Biochemist: What is the starting design, and how does it sit?

The target, the transcriptional regulator BetI: MGRKNIKLIRKQELIQASITAIYRHGFADLTVNQIAQDAETSTGSIHYYFGGKEALLEATMRHLLSRLHDAAVSRLSGLSQPTERLEAVVLANFDETFMSIETCRVWTQFWAYAPYHQGLSRLQKLNKARVRSNLAAELKQLFPEQSVNAMVGAVQAFMDGVWVQAAQSQHEPDLVHIQERAREFLAHSLSLRAITAE

The antibody Fv: VH: DVQLQESGPSLVKPSQTLSLTCSVTGDSVRSRAWSWIRKFPGNRLEYMGYVSPNGIIFYNPSLKSRISITRDTSKNQYYLDLNSVTTEDTATYYCANRLGAYWGQGTLVTVSA VL: DIVLTQSPATLSVTPGNSVSLSCRASQSVFEDLHWYQQKSHESPRLLIKFASKLVSGIPSRFSGSGSGTDFTLSINSVETEDFGMYFCQQSFDVLRTFGGGTKLEIK

Structural biologist: All structures and outcomes here come from a predictive model, with no experimental check. Numbering is sequential along each chain; HC and LC mark the antibody's heavy and light chains, and unprefixed residues are the target's.

The Fv sits against the target's N-terminal region. HC Y50 and HC N54 hydrogen-bond to helical E13 and Q16, while HC R98 forms salt bridges with E13 and E40. LC D32 hydrogen-bonds to loop residues T41 and S42. LC F30 and LC F92 cover the helix bearing Y48, and the light chain's CDR3 reaches R3, I6, I9 and R10.

Biochemist: What does HC S52->L + LC V94->Y do?

Structural biologist: By the model, this mutant is less likely to bind. LC V94 touches I6, I9 and R10, but tyrosine keeps only I6, perhaps being too bulky. In CDR2, HC L52 gains contact with E13, while HC Y50 loses its hydrogen bond there. Either replacement could be responsible.

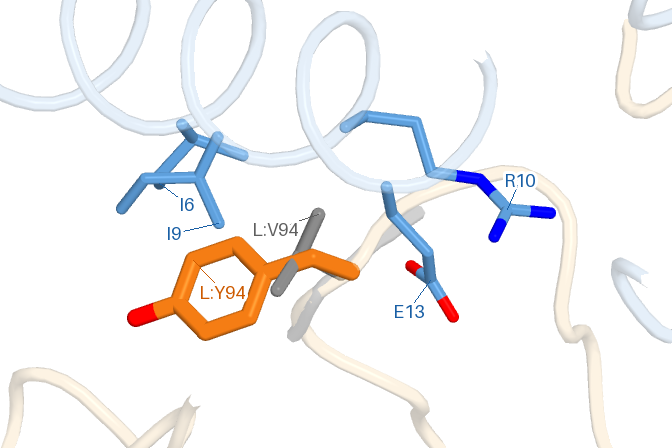
LC V94->Y near I6, I9, R10 and E13, with the old side chain gray, the new one orange and target residues blue. Dashes in these pictures mark polar contacts in a single prediction; the text goes by what most predictions agree on, which may be fewer bonds.

Biochemist: And HC L99->D + LC D32->L?

Structural biologist: Predicted binding becomes far less likely, with no reliable placement of the antibody. Leucine cannot make the hydrogen bonds of LC D32 in CDR1. HC L99, in CDR3, only grazes E40, but aspartate there might repel it.

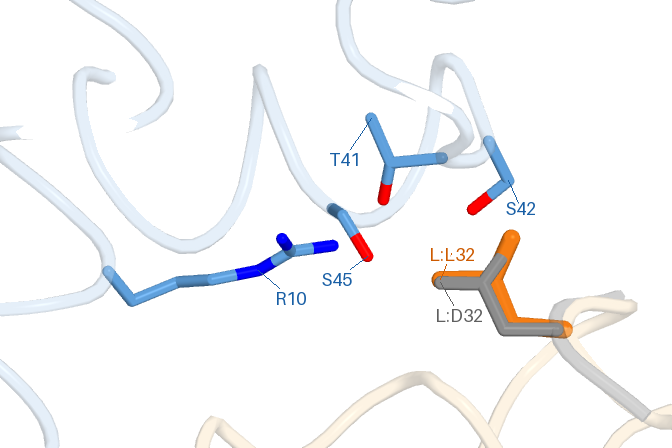
LC D32->L laid onto the parent's pose, with R10, T41, S42 and S45.

Biochemist: How about LC F30->L + LC F92->N?

Structural biologist: The model finds this far less likely to bind and cannot settle on an arrangement. LC F30 lies against G44 and Y48, and LC F92 against S45, Y48 and Y49. Smaller side chains probably cover this aromatic patch poorly.

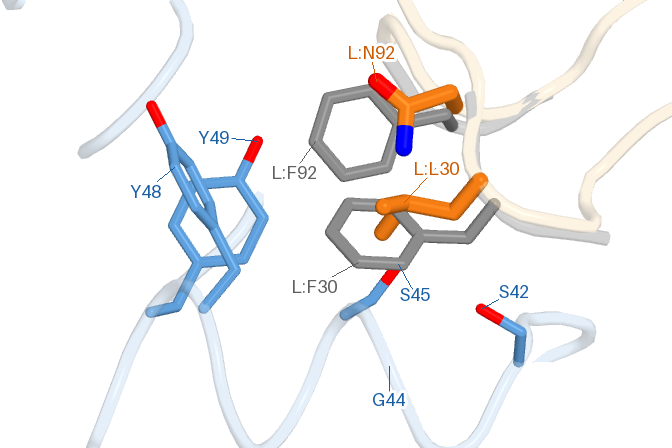
LC F30->L + LC F92->N, with G44, S45, Y48 and Y49.

Biochemist: What about LC D32->Y alone?

Structural biologist: It is far less likely to bind, by the model, and its position is uncertain. Aspartate accepts hydrogen bonds from T41, S42 and the S42 backbone; a large ring presumably cannot fit that close polar arrangement.

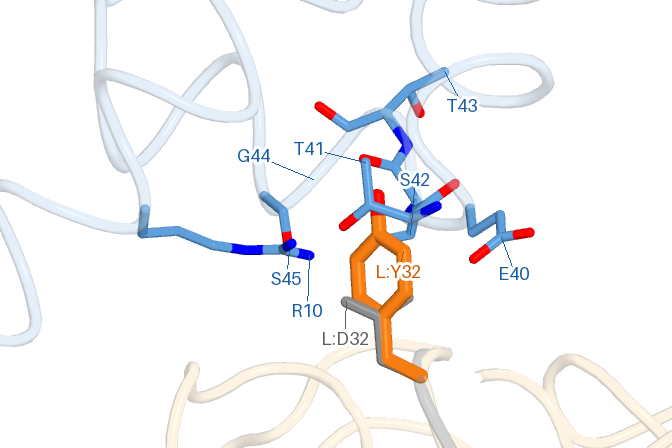
LC D32->Y laid onto the parent's pose, with T41, S42 and S45.

Biochemist: And HC Y50->M + LC D32->R?

Structural biologist: The computed chance of binding falls steeply, leaving no trustworthy complex. Methionine lacks the hydroxyl that HC Y50, in CDR2, offers E13. Arginine puts a long, positive donor where a short acceptor meets the loop.

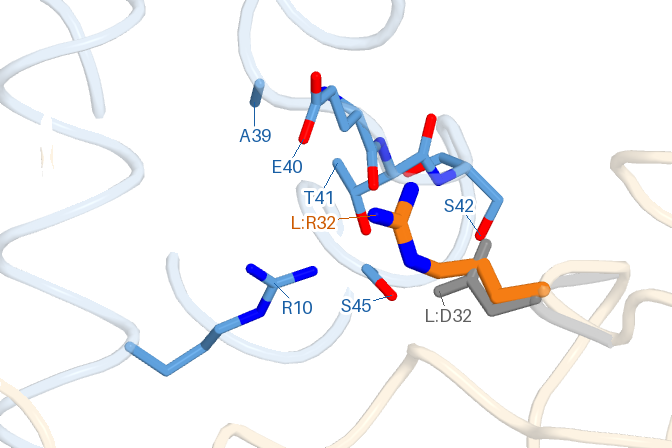
LC D32->R laid onto the parent's pose, with R10, T41 and S42.

Biochemist: What happens with HC I56->N + LC D32->Y?

Structural biologist: Binding is far less likely in the model, again without a dependable pose. Asparagine removes the hydrophobic group that HC I56, in CDR2, rests on Q12 and E13. But LC D32->Y does comparable harm alone, so we learn little about that.

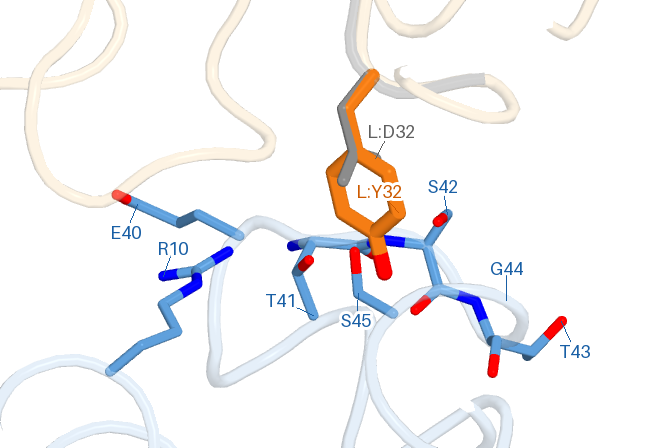
LC D32->Y laid onto the parent's pose, with T41, S42 and S45.

Biochemist: What of LC S91->G + LC D93->E?

Structural biologist: This one is more likely to bind, by the model, and becomes the parent sequence. LC G91 keeps the backbone hydrogen bond to R10. LC E93 retains the R3 salt bridge and adds its own backbone bond to R10. HC R98 and LC R96 gain bonds to the backbones of A39 and E40, respectively, though LC D32 loses one to S42. The CDR3 loop may settle better, but neither replacement is isolated.

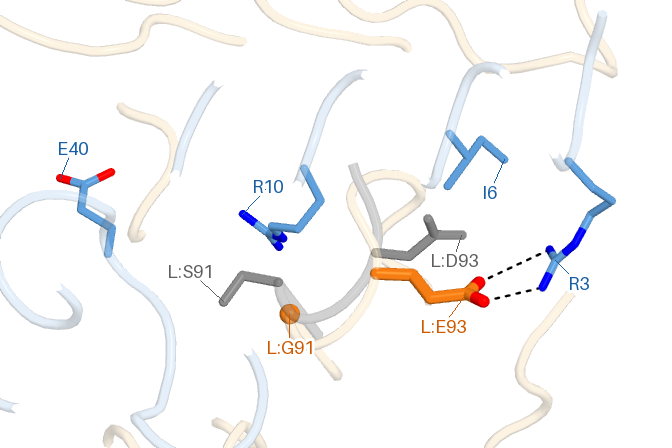
LC S91->G + LC D93->E, with R3, I6, R10 and E40.

Biochemist: How does HC Y50->E fare?

Structural biologist: The model rates it far less likely to bind and gives no convincing placement. A hydrogen-bond donor to E13 becomes a second negative charge, which probably repels it.

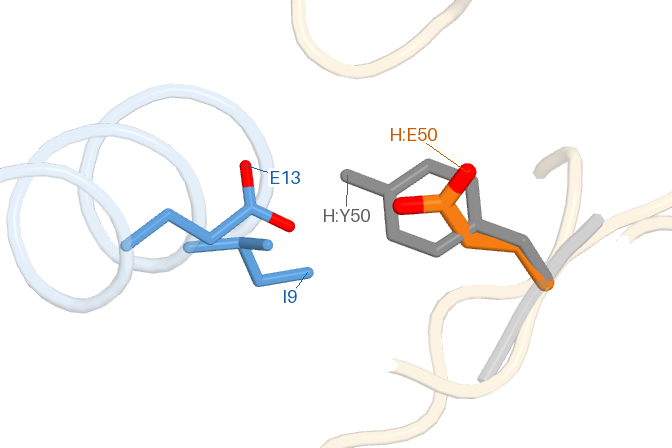
HC Y50->E laid onto the parent's pose, with I9 and E13.

Biochemist: And LC R96->N?

Structural biologist: Modelled binding is far less likely, with the pose unresolved. Asparagine removes a positive charge close to R10, but is probably too short to reach the E40 backbone as this CDR3 arginine does. An apparent charge clash can accompany a useful residue.

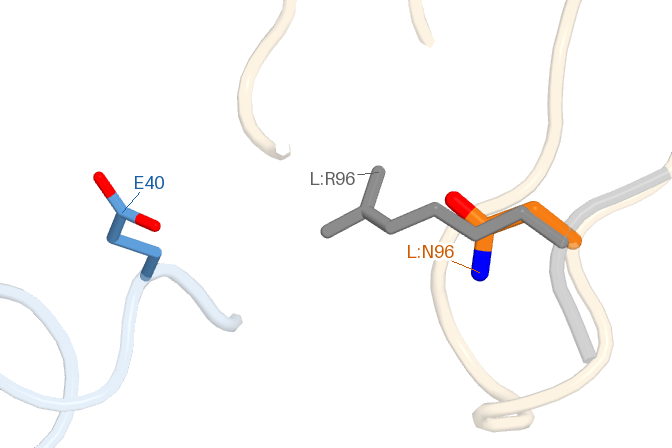
LC R96->N, with E40.

Biochemist: What does HC Y50->K + LC E93->Q give?

Structural biologist: A mutant less likely to bind, by the model. HC K50 forms a salt bridge with E13, but without the ring's packing. Neutral LC Q93 rests on I6, losing the R3 salt bridge and backbone bond to R10. The new charge pair apparently does not cover these losses.

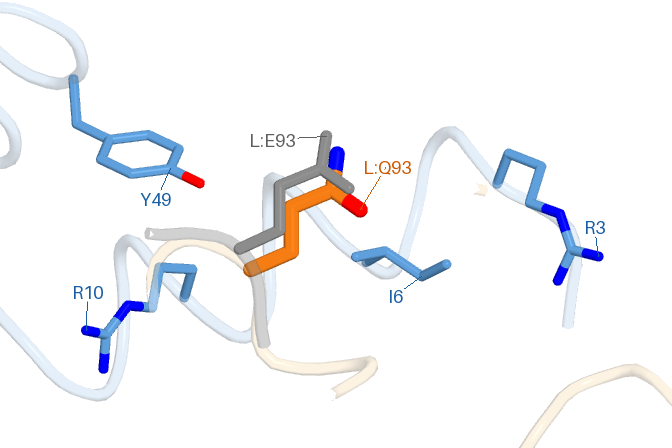
LC E93->Q, with R3, I6 and R10.

Biochemist: How about LC F30->N + LC E31->D?

Structural biologist: Its predicted likelihood of binding is far lower. LC N30 loses Y48 and only brushes G44, and LC F92 loses S45. Either acid at LC 31 hardly reaches S42, so the missing ring is the likelier cause.

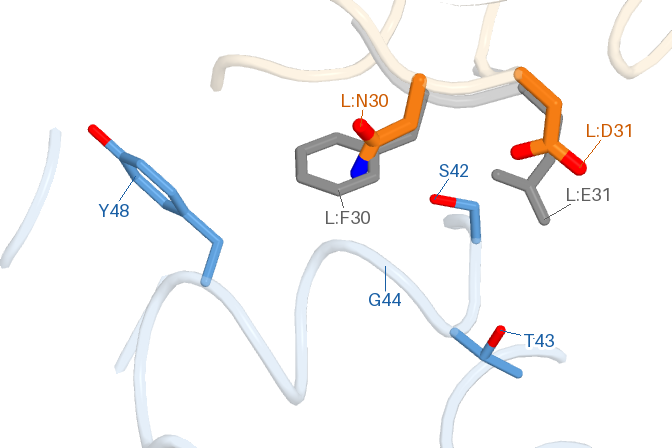
LC F30->N + LC E31->D, with S42, G44 and Y48.

Biochemist: And HC N54->M + LC D32->G?

Structural biologist: The model makes this less likely to bind. HC M54 largely loses asparagine's contact with Q16, and glycine gives up the LC D32 hydrogen bonds. However, LC E31 picks up T43, and the LC F92 backbone picks up T41. Glycine may leave room for compensation that larger replacements do not.

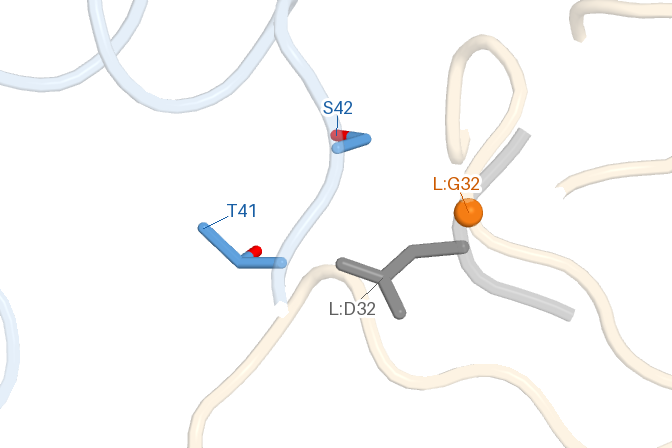
LC D32->G, with T41 and S42.

Biochemist: What about HC N54->S + LC E93->D?

Structural biologist: It is about as likely to bind, by the model, so the parent sequence stays. Serine still touches Q16, and aspartate keeps both the R3 salt bridge and the backbone bond to R10. Charge seems to matter more than length at LC 93.

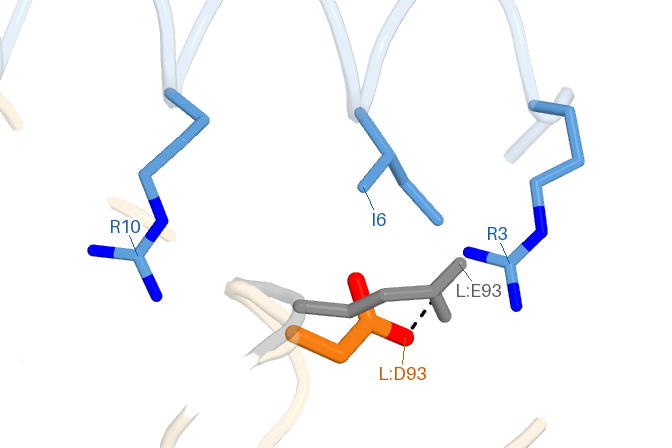
LC E93->D, with R3, I6 and R10.

Biochemist: And LC V94->A?

Structural biologist: Binding becomes more likely in the model, and this is now the parent sequence. Alanine keeps I9 but gives up I6 and R10. LC D32 regains a hydrogen bond to S42 and LC F50 its contact with E40, while the bonds from LC E93 to R10 and LC R96 to E40 disappear. That trade does not clearly explain the gain, though a tight site would fit the earlier tyrosine result.

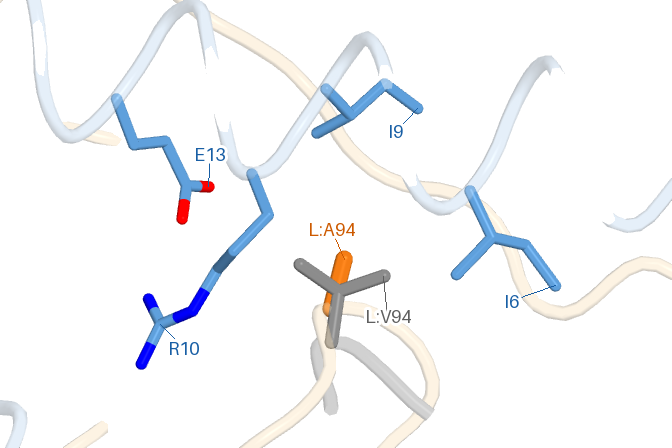
LC V94->A, with I6, I9, R10 and E13.

Biochemist: What comes of HC S52->N + HC N54->H?

Structural biologist: The model judges it more likely to bind, making it the parent sequence. HC H54 stays against Q16, trading asparagine's hydrogen bond there for packing and a hydrogen bond with T20, one helical turn along. HC N52, like serine, scarcely meets E13. Histidine's reach is a plausible reason, although the replacements come together.

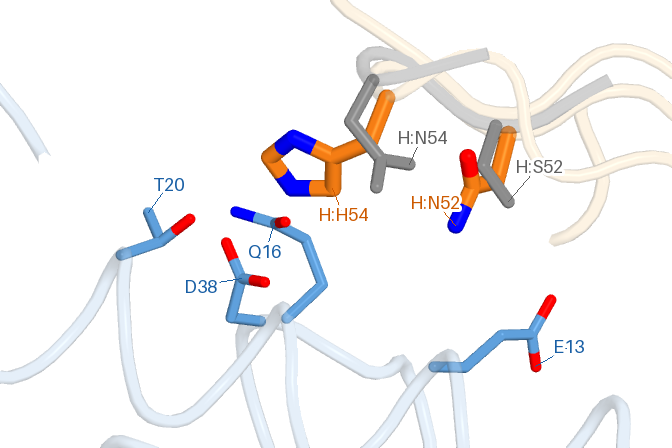
HC S52->N + HC N54->H, with E13, Q16, T20 and D38.

Biochemist: How does HC L99->M + LC L95->N compare?

Structural biologist: The predicted chance of binding is essentially unchanged, so neither is kept. Methionine lies against E40 as leucine does. LC N95 mostly loses leucine's contact with I6, suggesting that this CDR3 contact is dispensable.

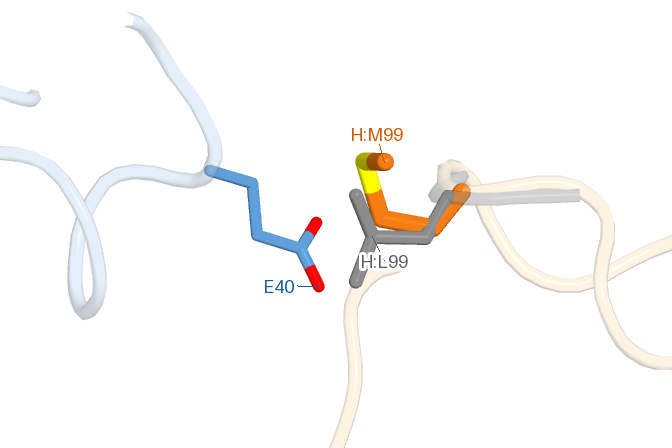
HC L99->M, with E40.

Biochemist: And HC Y50->L?

Structural biologist: By the model, it is far less likely to bind. Leucine cannot hydrogen-bond to E13 and hardly reaches it; HC I56 and HC R98 also lose E13, despite new light-chain contacts elsewhere. Tyrosine seems to organize this whole cluster.

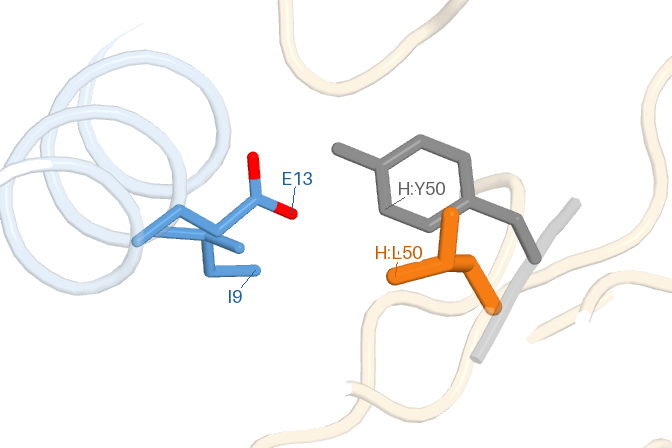
HC Y50->L, with I9 and E13.

Biochemist: Which design is best overall?

Structural biologist: The one carrying HC S52->N + HC N54->H + LC S91->G + LC D93->E + LC V94->A. The model places it confidently and finds it far more likely to bind than the start.

Its sequence: VH: DVQLQESGPSLVKPSQTLSLTCSVTGDSVRSRAWSWIRKFPGNRLEYMGYVNPHGIIFYNPSLKSRISITRDTSKNQYYLDLNSVTTEDTATYYCANRLGAYWGQGTLVTVSA VL: DIVLTQSPATLSVTPGNSVSLSCRASQSVFEDLHWYQQKSHESPRLLIKFASKLVSGIPSRFSGSGSGTDFTLSINSVETEDFGMYFCQQGFEALRTFGGGTKLEIK

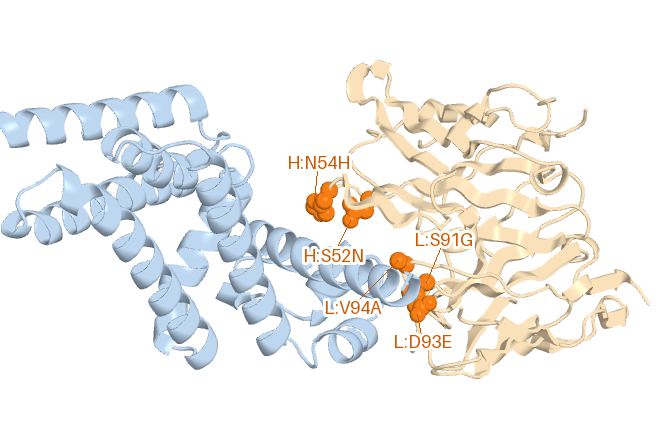
The final complex, with the target pale blue, the binder pale orange and side chains differing from the start as orange spheres.

Biochemist: So what does this target want from a binder?

Structural biologist: The predictions favor tyrosine at HC 50 for E13, with HC R98 bridging E13 and E40. They favor a short acid at LC 32 for T41 and S42, aromatic rings at LC 30 and LC 92 around Y48, and arginine at LC 96. Along the N-terminal helix, they prefer an acid at LC 93 for R3, backbone hydrogen bonds to R10 and a small residue at LC 94. Histidine at HC 54, reaching T20, and glycine at LC 91 look helpful, though each arrives with another replacement. They disfavor bulk at LC 32 and probably LC 94, an acid or leucine at HC 50, and stripping the rings that cover Y48.